# Replacements in a minibinder against an ester cyclase

The target was an ester cyclase from Actinomycetes.

Target sequence: MTDNAAIARRLFTALQDADVPVIHELIAEDLVDHSPMFGRNAFERENLKESAVRFKTAFPDVRIRTEHVLADGDKVLVYEIVSGTHTGPFGERPPTGRTMRVQAAHVLRIAGGKVVEHWSVRELDSMRAALGVDADGTPHGD

Starting binder sequence: MSESSKELISALASKFKRFFKKAENSKEIEELLKLIAALFSVIRAFSEEEKEEFFRQAQEELKKR

Co-folded model of the target and the binder:
């Protein structure tokens, strides 16, 4: 029996640590990502791997706490709290030294032990503030 | 935890279960995500005890038929 909740927990630990080999293992090559973190490119699994590295680079101390994982059938909901301090670069943006604490939920569809689809809703205000993104209401591109 | 809070948590957990169980296609999952987004405001106002109770009830609801 495949434990889809355990797969989800492994994935978010790998995302926290930017553990690219494990992300690659757990994500289907034909992933459909409806809610990419930092934009979109042609290879959605690769985009997810790159986003994890970019995020960990900006927030080297990032913690993803999977507070609750609810699995039923092929769907898994993950409720998480993400925290960290902006002490590394974000693209060409220098670090701000500010902290973030983000509430997020994700829905994963898992087939054959791999994540094949992803959706999420994220409360990004504190992350945007920590990255130094202008608070004039202009989204930073996703 | 007040009786009002318990009633709210029970109603939210039941509603969450219905949306989660029904969601199979992308449109239905987007409706689930709208519910989750609305819940973030409510959950942010919950005490830690209230958050734990909501997720405990949501898990119990998912185990029902």
């Amino acid at each position: 029996m495949t434990d889809n909740a355990a797969i989800a927990r492994r994935l978010f630990t790998a995302l926290q640590d930017a553990d690219v080999p494990v992300i690659h293992e757990l994500i289907a090559e034909d992933l459909v990502d409806h809610s990419p973190m930092f934009g979109r490119n042609a290879f959605e699994r690769e985009n997810l791997k790159e986003s994890a590295v970019r995020f960990k680079t900006a927030f080297p101390d990032v913690r993803i706490r999977t507070e609750h994982v609810l699995a039923d059938g092929d769907k898994v909901l993950v409720y998480e709290i993400v925290s960290g301090t902006h002490t590394g670069p974000f693209g060409e943006r220098p670090p701000t030294g500010r902290t973030m604490r983000v509430q997020a939920a994700h829905v994963l569809r898992i087939a054959g032990g791999k994540v094949v689809e992803h959706w999420s809703v994220r409360e990004l205000d504190s992350m945007r503030a920590a990255l130094g993104v202008d608070a004039d209401g202009t989204p930073h591109g996703d | 935890m007040s009786e009002s809070s318990k009633e709210l948590i029970s109603a939210l957990a039941s509603k969450f279960k219905r949306f989660f169980k029904k969601a199979e296609n992308s449109k239905e999952i987007e409706e689930l995500l709208k519910l989750i987004a609305a819940l973030f405001s409510v959950i942010r106002a919950f005490s830690e005890e209230e958050k734990e109770e909501f997720f405990r009830q949501a898990q119990e609801e998912l185990k029902k038929r």

All structures and binding outcomes described here came from computation, and none was measured.

## Design 1: S26H+I29V

The paired replacement S26H+I29V, in the binder's second helix, was predicted to improve binding over the starting sequence. Serine had only grazed target H34 and W119, whereas histidine hydrogen-bonded to both and rested against H34. Valine preserved isoleucine's packing on target V107 and W119. The new hydrogen bonds offered a plausible explanation, although neither replacement was tested alone. This design became the parent.

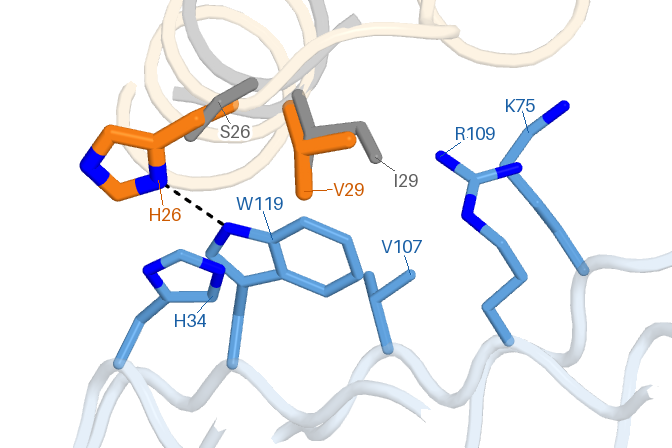
S26H+I29V near target H34, K75, V107, R109 and W119, with old side chains in gray, new ones in orange and target residues in blue. Throughout, dashed lines are the polar contacts of just the one model drawn; only those that persist from model to model count as bonds in the text.

## Design 2: A23W

A23W, in the loop between the binder's first two helices, was predicted to impair binding severely. Alanine's backbone hydrogen bond to target K75 gave way to tryptophan packing on K75 and V107. Next door, binder E24 lost its salt bridge to target K75 and its backbone hydrogen bond to R109. The bulky ring probably disturbed polar contacts worth more than the added packing.

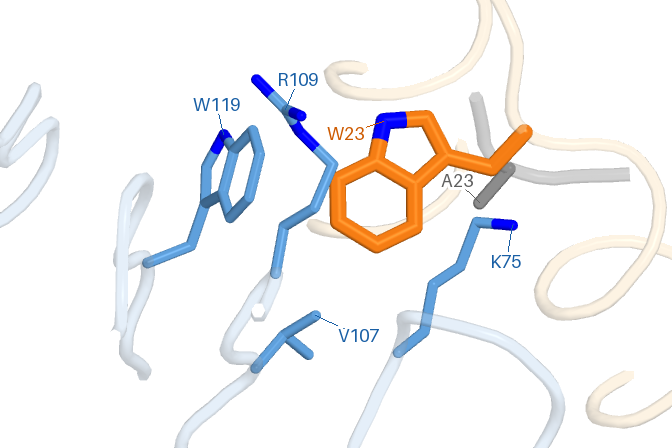
A23W beside target K75, V107, R109 and W119.

## Design 3: A23N+H26S

Together, A23N+H26S were predicted to impair binding greatly. In the parent, binder A23 had hydrogen-bonded through its backbone to target K75, and binder H26 had bonded to target H34 and W119. The new binder could not be placed reliably on the target, so its contacts were unknown and the loss could not be assigned to either replacement.

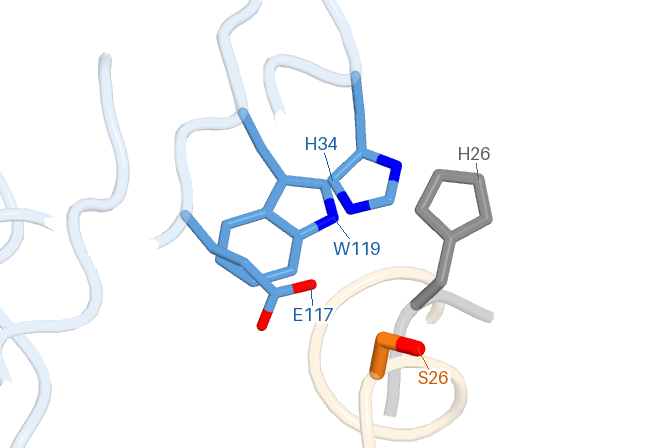
H26S with target H34, E117 and W119.

## Design 4: F40N+I43V

Predicted binding was impaired by F40N+I43V in the second helix. Phenylalanine had lain across target Y79, Q103, A104, A105, V121 and E123, but the small, polar asparagine retained only Y79. Valine lost isoleucine's faint contact with target Y79 and Q103, and binder R44 lost its salt bridge to target E123. Removal of the ring seemed the likelier cause, though the two effects were not separated.

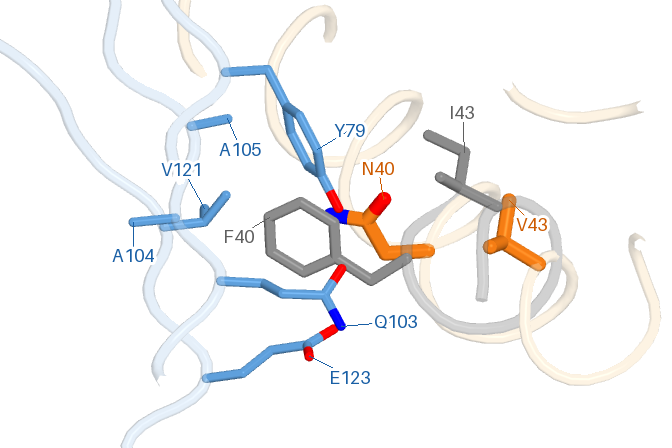
F40N+I43V against target Y79, Q103, A104, A105, V121 and E123.

## Design 5: H26N

H26N left predicted binding essentially unchanged. Like histidine, asparagine hydrogen-bonded to target H34 and W119 and packed against H34. Its amide can place polar atoms much as a histidine ring does, which suggested that hydrogen bonding mattered more here than aromatic character. The parent kept H26.

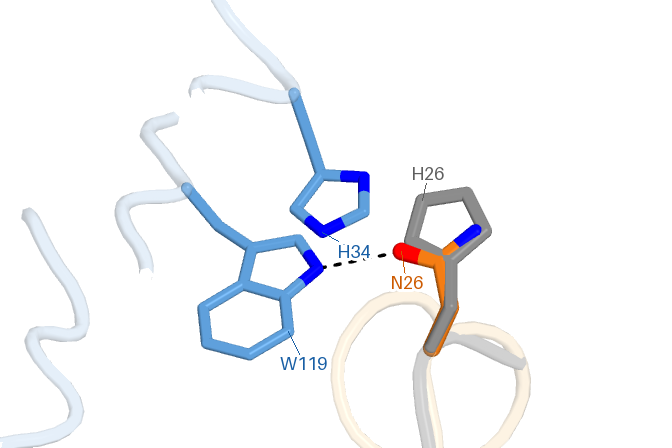
H26N next to target H34 and W119.

## Design 6: L33I

The second-helix replacement L33I was predicted to impair binding. Leucine had contacted target V107, W119 and S120, while isoleucine reached only the first two. Binder V29 also lost target V107, and binder E24 lost its salt bridge to target K75. Because the two side chains are isomers, the cost probably arose from shape, as isoleucine branches closer to the backbone.

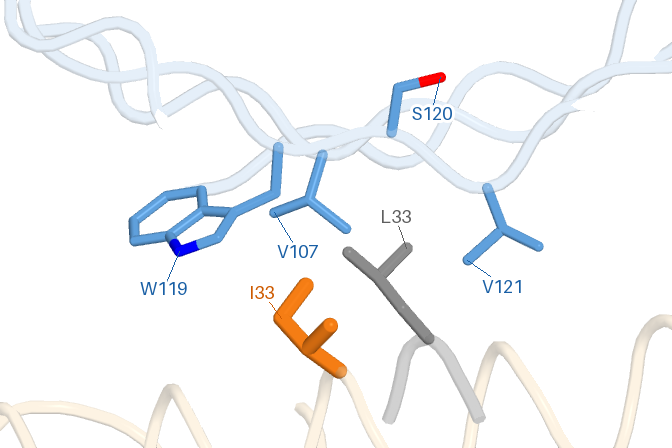
L33I among target V107, W119, S120 and V121.

## Design 7: F20W

In the first helix, F20W was predicted to impair binding. Phenylalanine had packed against target D72 and K75, with a backbone hydrogen bond to K75. Tryptophan extended the packing to target V76 and L77 and hydrogen-bonded to D72. However, target K75 lost both that backbone bond and its salt bridge with binder E24, which may have outweighed the gains.

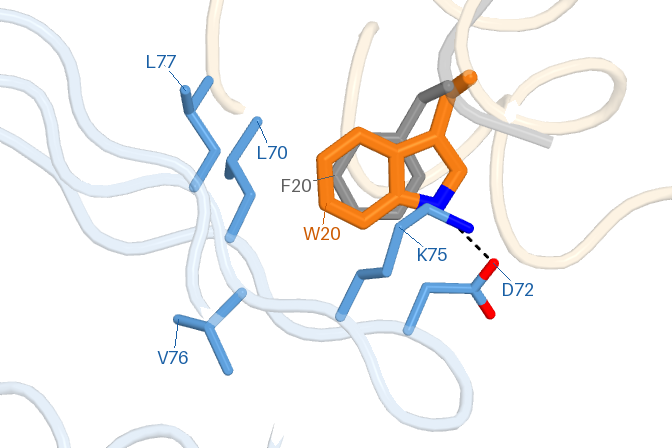
F20W with target L70, D72, K75, V76 and L77.

## Design 8: I36T

I36T, midway along the second helix, impaired predicted binding. Isoleucine had sat against target L77 and V121, whereas threonine only brushed L77 and A105. Both residues are beta-branched, but threonine is shorter and carries a hydroxyl, so it was probably a poorer partner for this nonpolar patch of the target's strands.

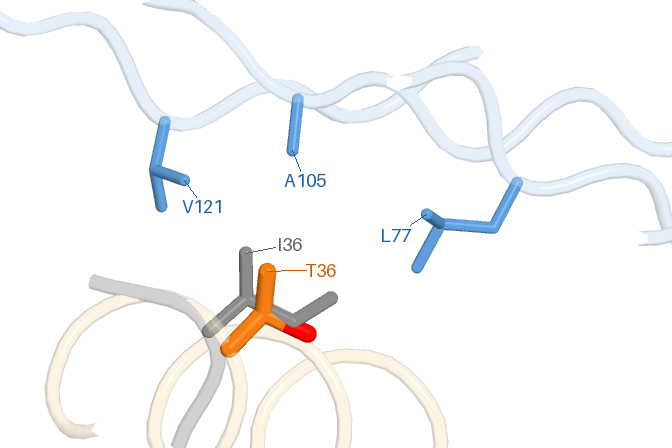
I36T facing target L77, A105 and V121.

## Design 9: K21M+L33I

A large impairment of binding was predicted for K21M+L33I. Lysine in the first helix had formed a salt bridge with target D72, which the uncharged methionine hardly touched. Isoleucine again missed target S120, and binder H26 lost its hydrogen bond to target H34. Since L33I alone had cost less, K21M appeared to add to the damage, plausibly by removing the charge pair.

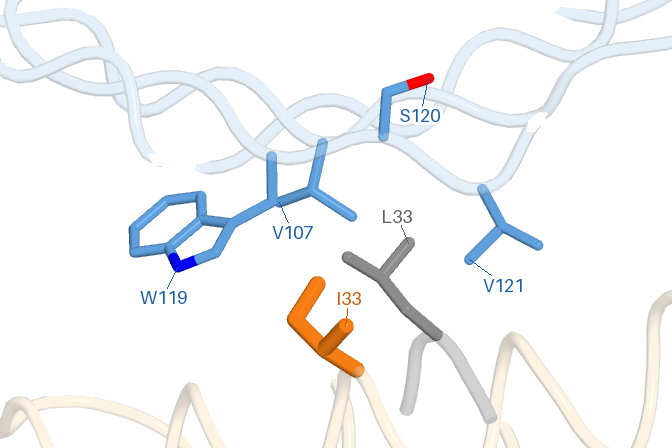
L33I beside target V107, W119, S120 and V121.

## Design 10: E52M

E52M, in the third helix, was predicted to impair binding sharply. Glutamate had scarcely met target H68, while methionine packed against target E67 and Y79 and made a backbone hydrogen bond to H68. These local gains did not explain the result. Farther away, binder E24 lost its salt bridge to target K75 and binder H26 its hydrogen bond to target H34, suggesting an unfavorable shift of the whole binder.

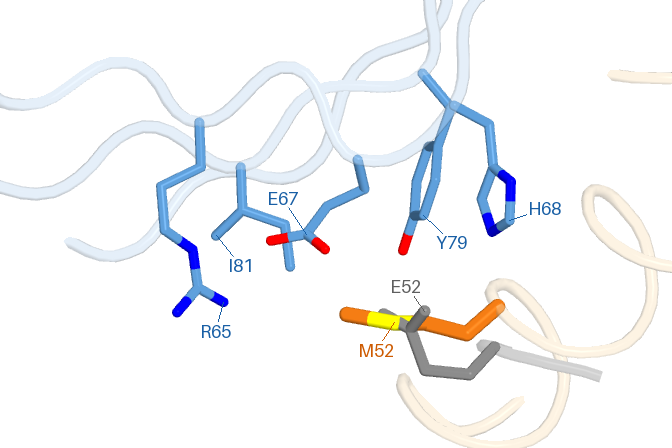
E52M near target R65, E67, H68, Y79 and I81, with the old binder superimposed on the new pose.

## Design 11: A58F

Predicted binding was greatly impaired by A58F in the third helix. Alanine had lightly touched target L70, yet the larger phenylalanine found no stable target contact. Binder F16 lost its packing on target L70, and binder K21 and E24 lost their salt bridges to target D72 and K75, respectively. The ring may have crowded the binder's own helices and altered their fit.

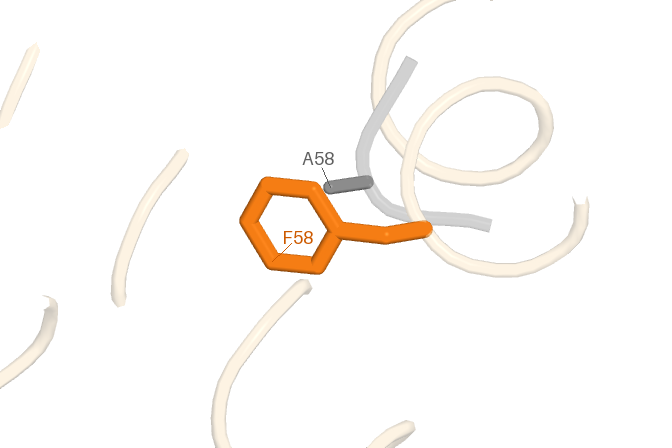
A58F with the old binder superimposed on the new pose and no target residue near enough to draw.

## Design 12: H26Y

H26Y was predicted to impair binding severely. Tyrosine packed against target H34 and W119 but made neither of histidine's hydrogen bonds to them, and the salt bridge from binder E24 to target K75 disappeared. Given that asparagine had been tolerated, the position seemed to suit a compact polar group. Tyrosine's hydroxyl probably lay too far out to substitute.

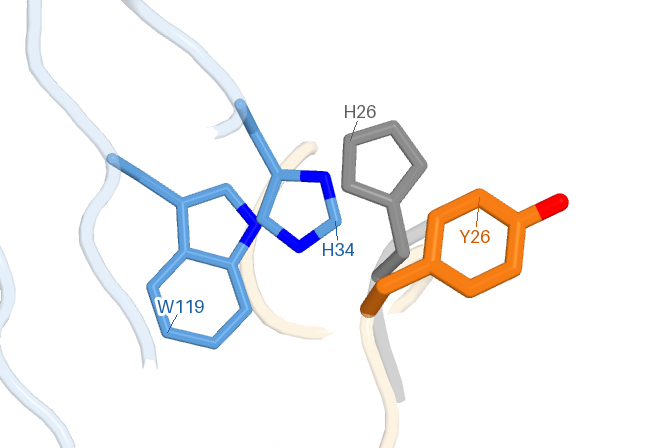
H26Y alongside target H34 and W119.

## Design 13: L62D

Near the end of the third helix, L62D was predicted to impair binding. Leucine had leaned on target D72, whereas aspartate held no lasting contact, and binder F55 lost its packing on target L70. The replacement removed nonpolar surface and put a negative charge near an acidic target residue, either of which could have contributed.

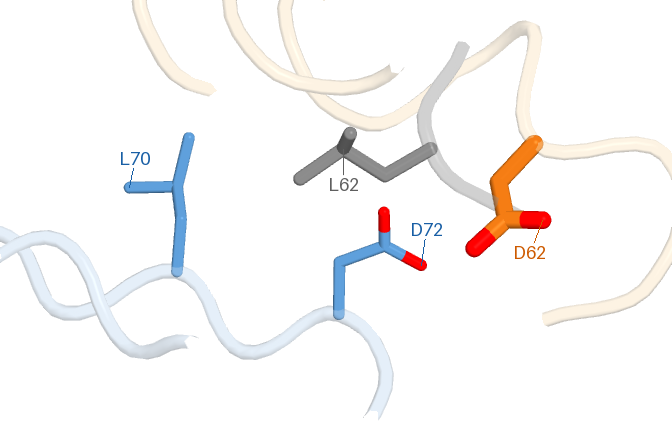
L62D with target L70 and D72.

## Design 14: I43L

In the second helix, I43L was predicted to improve binding. Isoleucine had only skimmed target Y79 and Q103, but leucine packed against Y79, with no contact changes elsewhere. Moving the branch one carbon outward probably brought the methyl groups within better reach of the aromatic ring. This design, carrying S26H+I29V+I43L, became the parent.

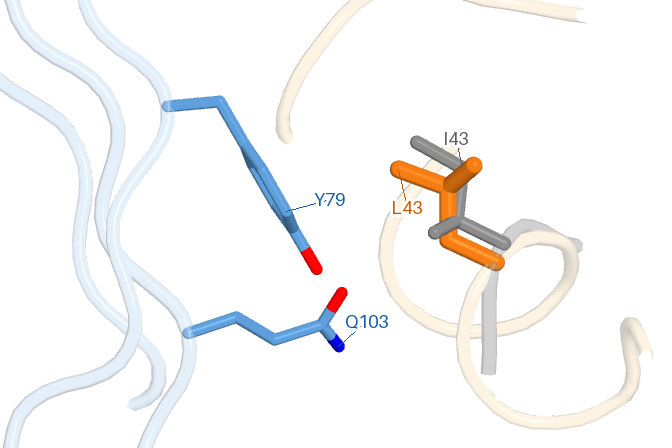
I43L beside target Y79 and Q103.

## Design 15: F20R

F20R impaired predicted binding relative to the new parent. Phenylalanine had covered target D72, K75 and L77, while arginine engaged only D72, through packing and a salt bridge. Binder K21 lost its own bridge to that aspartate, and binder A23 lost its backbone hydrogen bond to target K75. Arginine thus appeared to exchange one charge pair for another while giving up nonpolar contact.

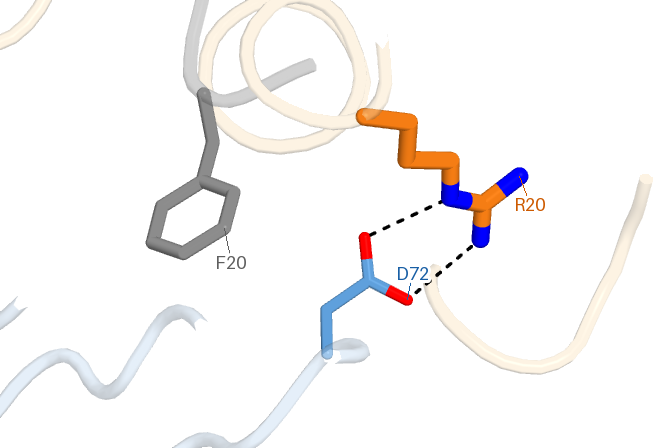
F20R near target D72, with the old binder superimposed on the new pose.

## Design 16: Q59R

Binding was predicted to stay about the same with Q59R in the third helix. Both glutamine and arginine lay against target L70, probably through their methylene groups, and the added charge formed no salt bridge with the target. Binder L33 gained contact with target V121 without evident benefit. The parent kept Q59.

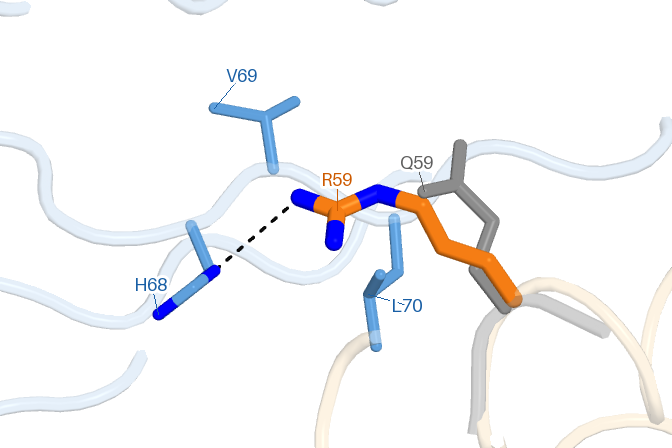
Q59R next to target H68, V69 and L70.

## Design 17: F16W

The first-helix replacement F16W was predicted to impair binding greatly. Tryptophan contacted target L70 and L77 just as phenylalanine had, so its own contacts did not account for the loss. Binder L33 and F55, however, parted from target V107 and L70, respectively. The larger ring may have displaced the neighboring helices.

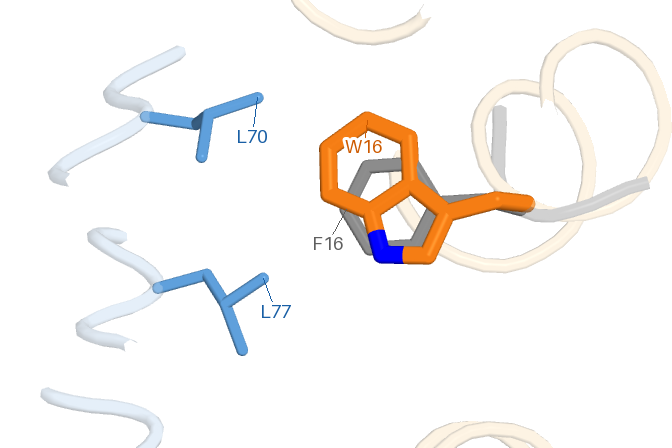
F16W against target L70 and L77.

## The final design

The best design overall was design 14, which carried S26H+I29V+I43L. It was predicted to improve binding greatly over the starting sequence, and its interface was modelled with confidence.

Final binder sequence: MSESSKELISALASKFKRFFKKAENHKEVEELLKLIAALFSVLRAFSEEEKEEFFRQAQEELKKR

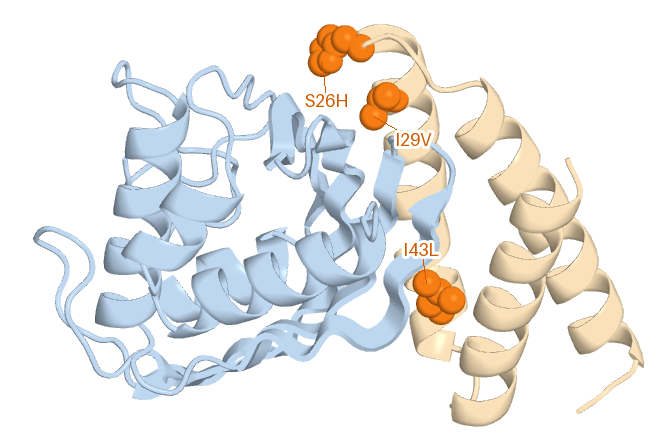
The final complex, with the target in pale blue, the binder in pale orange and side chains that differ from the start as orange spheres.

## What this target wants from a binder

The predictions favored closely fitted nonpolar side chains across the target's strands. Binder F16 and F20 together covered target L70, K75 and L77, and both positions preferred phenylalanine to tryptophan. Binder V29 and L33 met target V107 and W119, binder I36 met target L77, and binder F40, L43 and F55 gathered around target Y79. Leucine was favored over isoleucine at binder positions 33 and 43, and over aspartate at 62.

Around this core, the predictions favored histidine or asparagine at binder position 26, hydrogen-bonded to target H34 and W119. The best design also retained a small A23 in its loop and salt bridges from binder K21 to target D72, binder E24 to target K75 and R109, and binder R44 to target E123. Binder position 59 accepted glutamine or arginine.

The predictions argued against larger aromatic residues at binder positions 16, 20, 23, 26 and 58, methionine at 52, and polar replacements within the nonpolar face. Added packing often failed to help when established hydrogen bonds and salt bridges, especially those to target K75, were lost along the way.